Q: What is the target, and where is the binding site?

A: It is a cupin domain-containing protein from Methylobacterium, possibly just one domain of it. The site combines strand residues with a proline-containing loop near the C-terminus.

Q: The target sequence is: MDGYETLQVVVDLEPNFVLGWHTHPGTEAGYTVGGGGELRAKGKEAQMLKPGSSWVTAAETPHMLQNGSEATKLFVTFTVQKGKPLSSPAPAPT

The starting binder, a nanobody numbered sequentially along its chain, is: QVQLQESGGGLVQSGGSLRLSCAASRNILSFYSVGWYRQAPGNQRELVASINMYGKRKYVDSVKGRFTISRDIAENTVYLQMNSLNPEDTAVYYCKGVLLYGSVEEDYWGKGTQVTVSS

Here is the predicted structure of the unmutated complex.
């Protein structure tokens, strides 16, 4: 796919961490290695992540994660447009 | 344009404290990471502390327990609280912001602020 790149990131979140509302210039596909929390995305019902849970967030979709009471480890694959910032803060959806 | 401005450096006695500030010209959550580096004369610039967009913090071993990196998202500022300073902490301290554009990493540096610790 011209103009896109794939990145893979290991994300470690401390207990109770809030990853605030943001967007990506492409698709985010993730897998919960350990821990868990609540994933919210514009236009979707909240999803409770636990080890083994996966999710996909479409390009430019505001989303956030409220980590739970344990440390959480995620493996995240981004397929995003070249030359655009990987992450951009976004306001919470109404 | 991305700009980073350090402040809070100065002269302090051994055992003292300083707080460095790095004010960013854009929302600090747009950086993949923001960190502090330092360089003493004759040495290479070394990482001191960093915090990434997911809140993960890293410290060089020589400052663990003494230095704390934090951020104020509303003020677009990253702080380095430096406690129990000793003369070996004397250096120019630089703020570095990292933006990721797909797989391409772009580094942005401030001008630096001098920290001098006297005995």
């Amino acid at each position: 796919m011209d103009g896109y790149e794939t990145l893979q990131v290991v994300v470690d979140l401390e207990p109770n961490f809030v990853l605030g509302w943001h967007t990506h210039p492409g698709t985010e596909a993730g897998y919960t290695v350990g821990g868990g929390g609540e994933l919210r995305a514009k236009g979707k019902e909240a999803q409770m992540l636990k080890p083994g849970s996966s999710w996909v967030t479409a390009a430019e979709t505001p989303h956030m994660l409220q980590n739970g009471s344990e440390a959480t480890k995620l493996f995240v694959t981004f397929t995003v447009q070249k030359g655009k910032p990987l992450s951009s803060p976004a306001p919470a959806p109404t | 344009q991305v700009q980073l401005q350090e402040s809070g450096g100065g002269l302090v006695q051994s055992g003292g404290s300083l707080r460095l500030s790095c004010a960013a010209s854009r929302n600090i959550l747009s950086f993949y990471s923001v960190g502090w580096y330092r360089q003493a004369p004759g040495n290479q610039r070394e990482l001191v502390a960093s915090i990434n967009m997911y809140g993960k913090r890293k410290y060089v071993d020589s400052v663990k327990g003494r230095f704390t990196i934090s951020r104020d998202i509303a003020e677009n500022t990253v702080y380095l609280q430096m406690n129990s300073l000793n003369p070996e902490d004397t250096a120019v301290y630089y703020c570095k912001g990292v933006l990721l554009y797909g797989s391409v990493e772009e580094d942005y540096w401030g001008k630096g602020t001098q920290v001098t610790v006297s005995s």

What kind of evidence do we have?

A: All structures and effects on binding here are computed, with none measured in a laboratory. Each trial is compared with the parent sequence, meaning the best design so far.

Q: The first trial is Y101R in CDR3, where the tyrosine rests on target G83, K84 and P85. Is it predicted to hurt or help binding?

A: Neither, so the parent stays. Arginine hydrogen-bonds to the G83 backbone and keeps touching K84 but loses P85, perhaps an even trade.

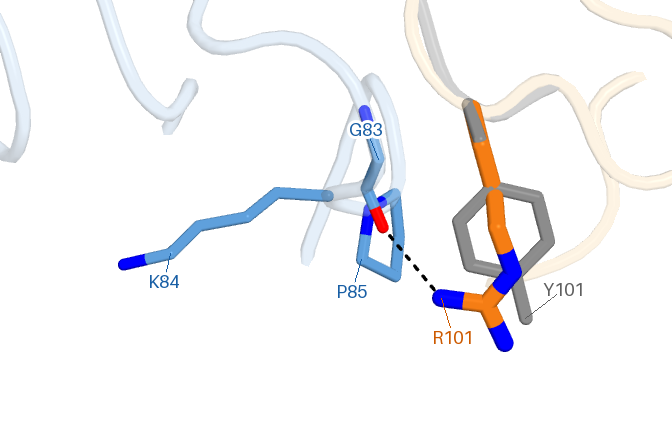
Y101R beside target G83, K84 and P85, with the old side chain gray, the new one orange and the target blue. These views use one predicted model apiece and draw its polar contacts as dashes; a bond that most other predictions lack is treated as absent in the text.

Q: In CDR1, N27 lies against target P89. Can N27S be regarded as beneficial?

A: No, it is predicted to be inconsequential and is not kept. Serine also reaches P89, so the amide seems dispensable.

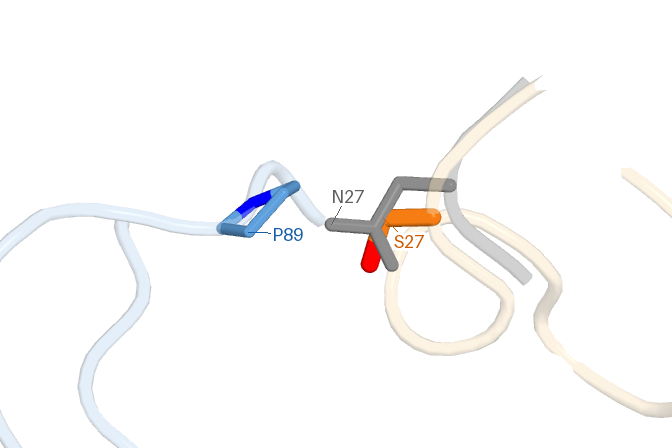
N27S beside target P89.

Q: S103 in CDR3 hydrogen-bonds to target E5 through both backbone and side chain. Does S103R gain or lose affinity?

A: It gains predicted affinity and becomes the parent. The backbone bond survives, and arginine trades the other for packing against target E5 and L7. Its long aliphatic stem probably covers strand surface that serine cannot reach.

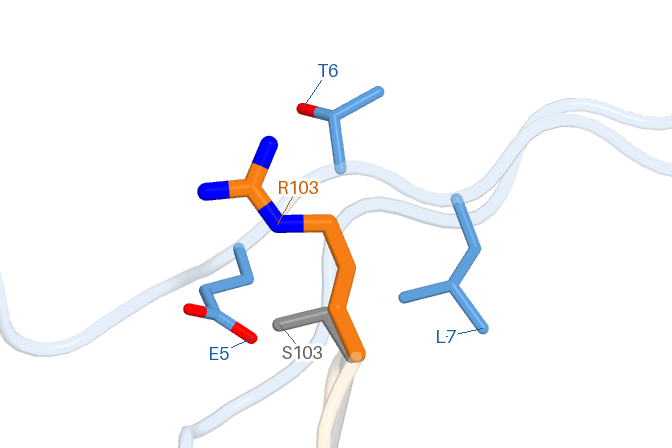
S103R with target E5, T6 and L7.

Q: S30 in CDR1 only grazes target S87 and P89. Is S30Y harmful or helpful to the complex?

A: Helpful in the prediction, and it is carried forward. Tyrosine lies against target P85, S88 and P89, while binder L29 now meets P89. Aromatic rings stack well on prolines, which may explain the gain.

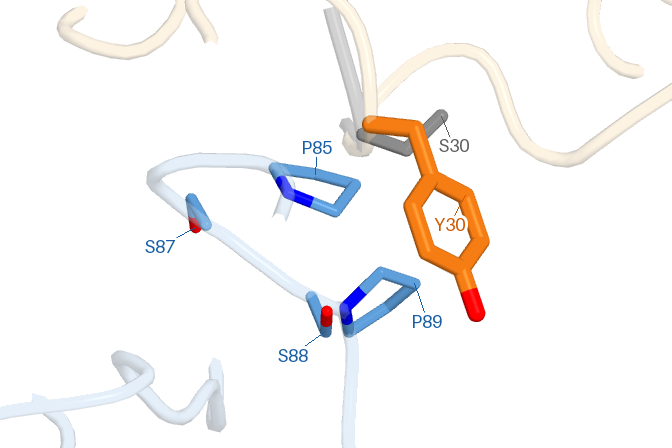
S30Y with target P85, S87, S88 and P89.

Q: Y30D replaces that ring on target P85, S88 and P89. Is the variant a stronger binder or a weaker one?

A: A much weaker one, as modelled. Aspartate hardly reaches the loop, and its short, charged side chain probably suits prolines poorly. Binder L29 also leaves target P89, binder R103 leaves L7, and binder K56 loses its salt bridge to D12.

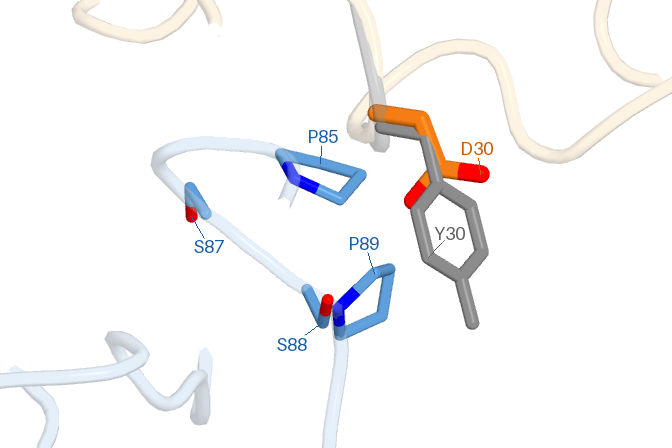
Y30D with target P85, S87, S88 and P89.

Q: Say we engineer G102S/R103K into CDR3. G102 skims target E5, L7, V80 and K84, while R103 contacts E5, L7 and the T6 backbone. Gain, loss or no real change?

A: A large predicted loss, with no reliable binding arrangement. Serine might crowd the glycine's space, or lysine might fail to replace arginine's interactions, but the two effects cannot be separated.

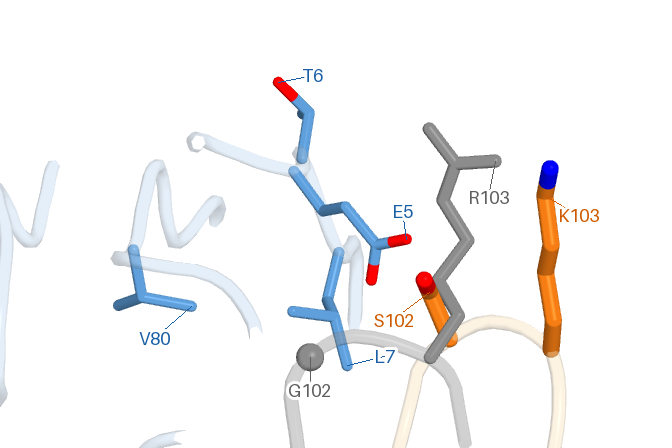
G102S/R103K laid onto the parent's pose, with target E5, T6, L7 and V80.

Q: Does N27F, at the asparagine touching target P89, hurt or help?

A: It is predicted to hurt badly, leaving the binder's placement uncertain. Since asparagine and serine both fit, this position may not tolerate a bulky hydrophobic ring.

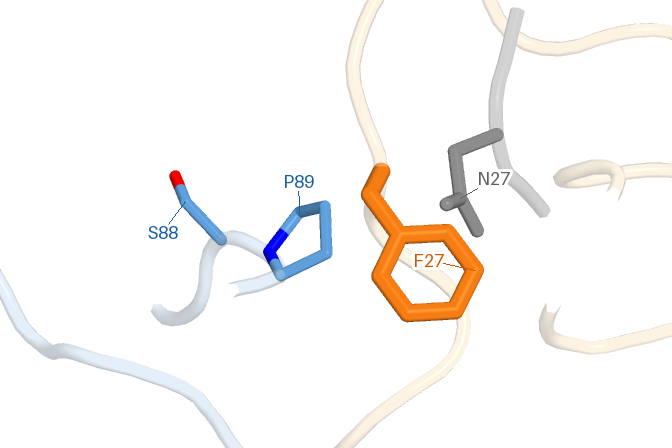
N27F near target S88 and P89.

Q: Y54 in CDR2 sits on target V11, L13 and L19, and G102 lies loosely near target E5, L7, V80 and K84. Can Y54N/G102S be considered beneficial?

A: No, it is predicted to be highly detrimental. The binder docks differently: N54 touches target F17 and V18 and hydrogen-bonds to the V18 backbone, while S102 pairs backbones with target V10. Losing hydrophobic cover could be responsible, but so could G102S.

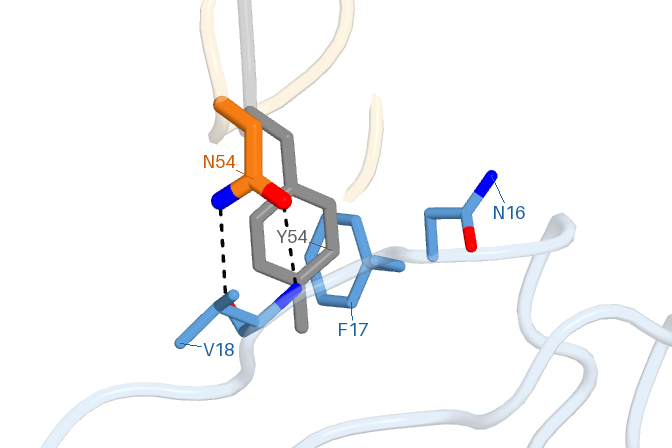
Y54N with the parent laid onto the new pose, beside target N16, F17 and V18.

Q: L29 in CDR1 touches target P89. Does L29N gain or lose affinity?

A: Neither; predicted affinity is about conserved, and the parent stands. Asparagine keeps the contact, which apparently needs no hydrophobic side chain.

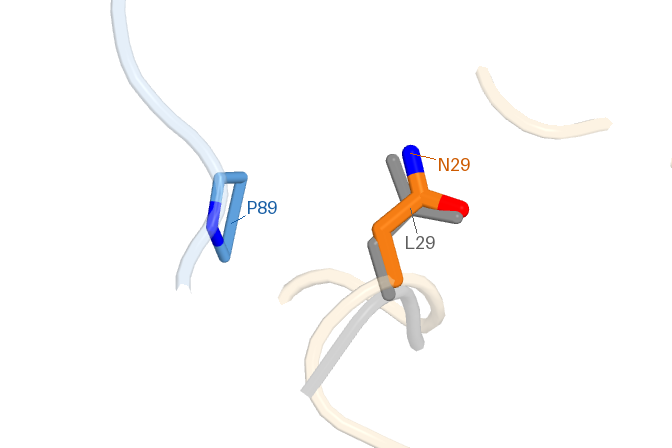
L29N beside target P89.

Q: Is Y101G, removing the ring from target G83, K84 and P85, harmful or helpful?

A: Very harmful, by prediction. Glycine makes only glancing contact, binder Y30 loses target S88, and binder R103 loses its hold on target E5. A large side chain here probably steadies the surrounding interface.

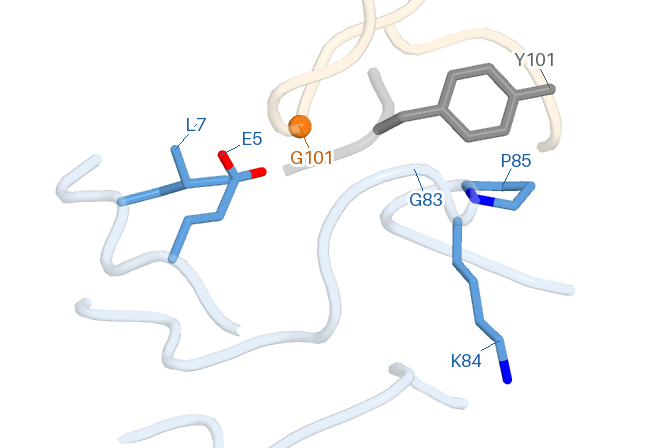
Y101G with target E5, L7, G83, K84 and P85.

Q: L29S/Y101R changes the residue on target P89 and the one on target G83, K84 and P85. Stronger binder or weaker?

A: Stronger in the prediction, making it the new parent. S29 still touches P89. R101 hydrogen-bonds to the G83 backbone while covering G83, K84 and P85, and binder L99 now meets P85. Fuller coverage of the loop may help, but Y101R alone is neutral in the starting design and L29S is never tried alone, so neither earns sole credit.

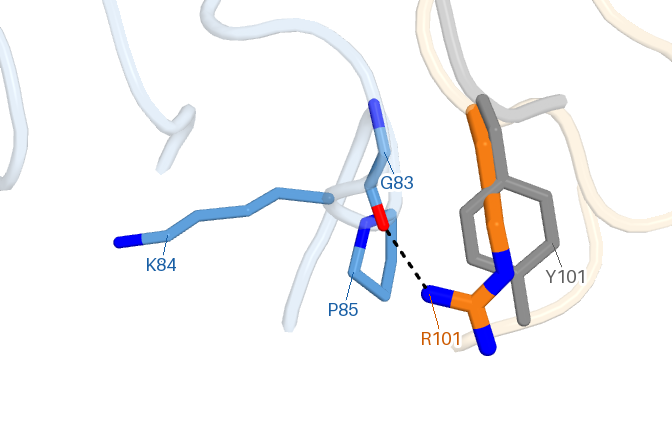
Y101R with target G83, K84 and P85.

Q: Say we introduce R101N where arginine spans target G83, K84 and P85. Gain, loss or no real change?

A: A predicted loss. Asparagine keeps the G83 hydrogen bond but no longer reaches K84 or P85, suggesting that reach matters beyond that bond.

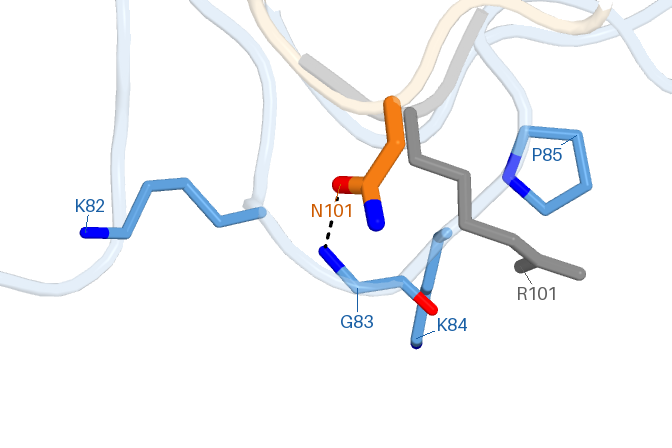
R101N with target K82, G83, K84 and P85.

Q: Does Y54V, at the ring covering target V11, L13 and L19, hurt or help?

A: It is predicted to hurt severely, and no dependable complex emerges. Valine is hydrophobic but probably too small to span this patch.

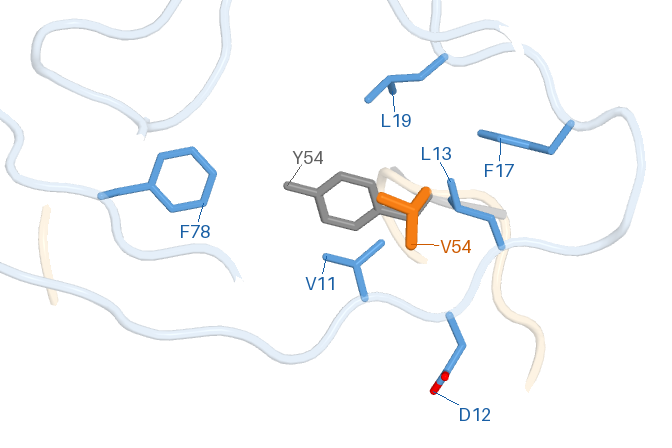
Y54V laid onto the parent's pose, with target V11, D12, L13, F17, L19 and F78.

Q: M53 in CDR2 rests on target S87. Can M53R be regarded as beneficial?

A: No, it is predicted to be detrimental. Arginine merely brushes target F17, L19, H22 and S87. Binder Y32 also loses target L86, and binder R103 its bond to the T6 backbone. A bulky charged tip may fit this partly hydrophobic spot poorly.

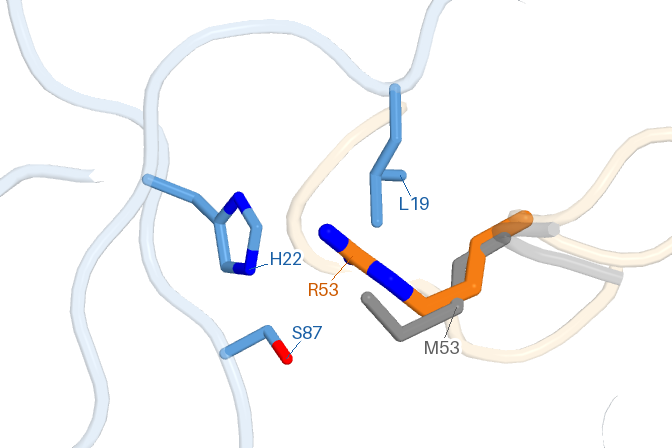
M53R with target L19, H22 and S87.

Q: Y30 covers target P85, S88 and P89, and L99 in CDR3 touches P85. Does Y30L/L99M gain or lose affinity?

A: Neither; predicted affinity holds roughly level, and the parent is unchanged. Both replacements keep those contacts, so nonpolar bulk may suffice at position 30, at least alongside M99.

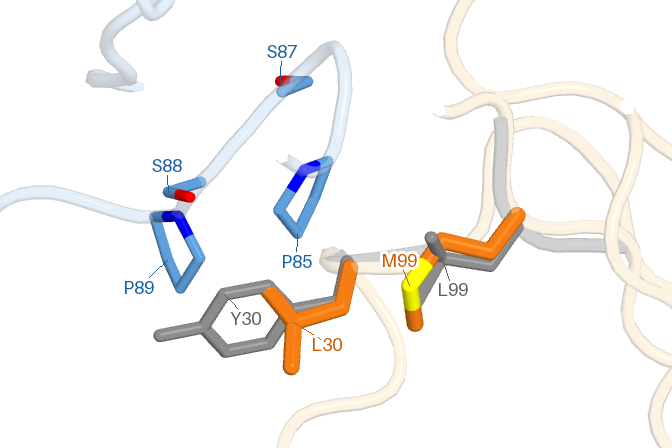
Y30L/L99M with target P85, S87, S88 and P89.

Q: Is M53I, again at the methionine on target S87, harmful or helpful?

A: Harmful, as computed. Isoleucine only skims target F17, L19 and S87. Since arginine also does worse, the spot may prefer a flexible, uncharged chain.

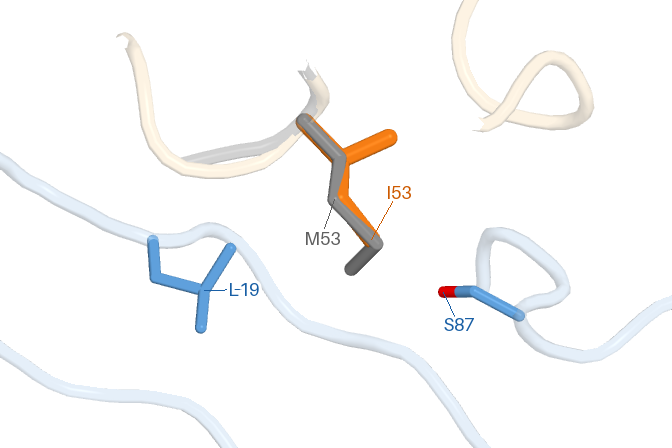
M53I with target L19 and S87.

Q: Y30H changes the ring on target P85, S88 and P89. Stronger binder or weaker?

A: Weaker, according to the prediction. Histidine keeps S88 and P89 but misses P85, which tyrosine and leucine both reach, so covering both prolines seems important.

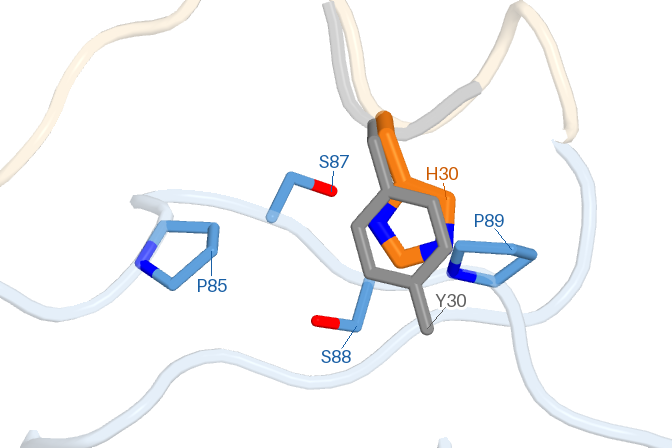
Y30H with target P85, S87, S88 and P89.

Q: Which design is best overall?

A: The one carrying L29S/S30Y/Y101R/S103R, predicted to bind far better than the start, with a confidently modelled interface.

Its sequence is: QVQLQESGGGLVQSGGSLRLSCAASRNISYFYSVGWYRQAPGNQRELVASINMYGKRKYVDSVKGRFTISRDIAENTVYLQMNSLNPEDTAVYYCKGVLLRGRVEEDYWGKGTQVTVSS

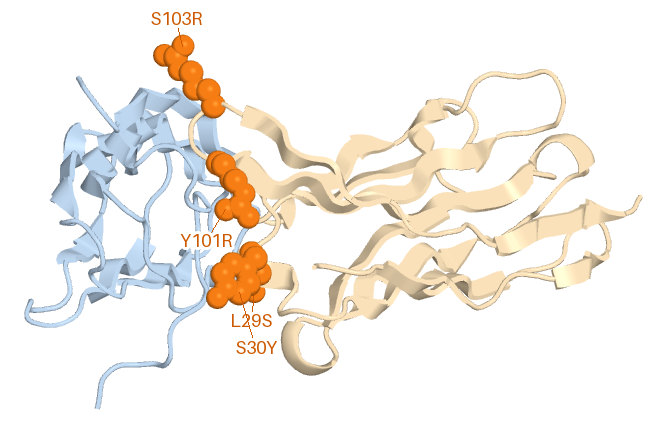
The final complex, with the target pale blue, the binder pale orange and side chains differing from the start as orange spheres.

Q: What does this target want from a binder?

A: The predictions favor broad coverage of the target loop from G83 to P89. That means tyrosine, or perhaps leucine, at binder position 30 across both prolines, a large residue such as arginine or tyrosine at 101, and methionine at 53. Binder L100 pairs backbones with target L86, though it is never varied.

On the target's strands, they favor binder Y54 over V11, L13 and L19, and binder R103 along E5 to L7, with binder K56 forming a salt bridge to D12. Binder positions 27 and 29 accept small polar residues.

They disfavor phenylalanine at binder position 27, aspartate or histidine at 30, arginine or isoleucine at 53, and shrinking 54 or 101. Glycine is the safer choice at 102, since both variants with serine there fare much worse, although each carries a second substitution.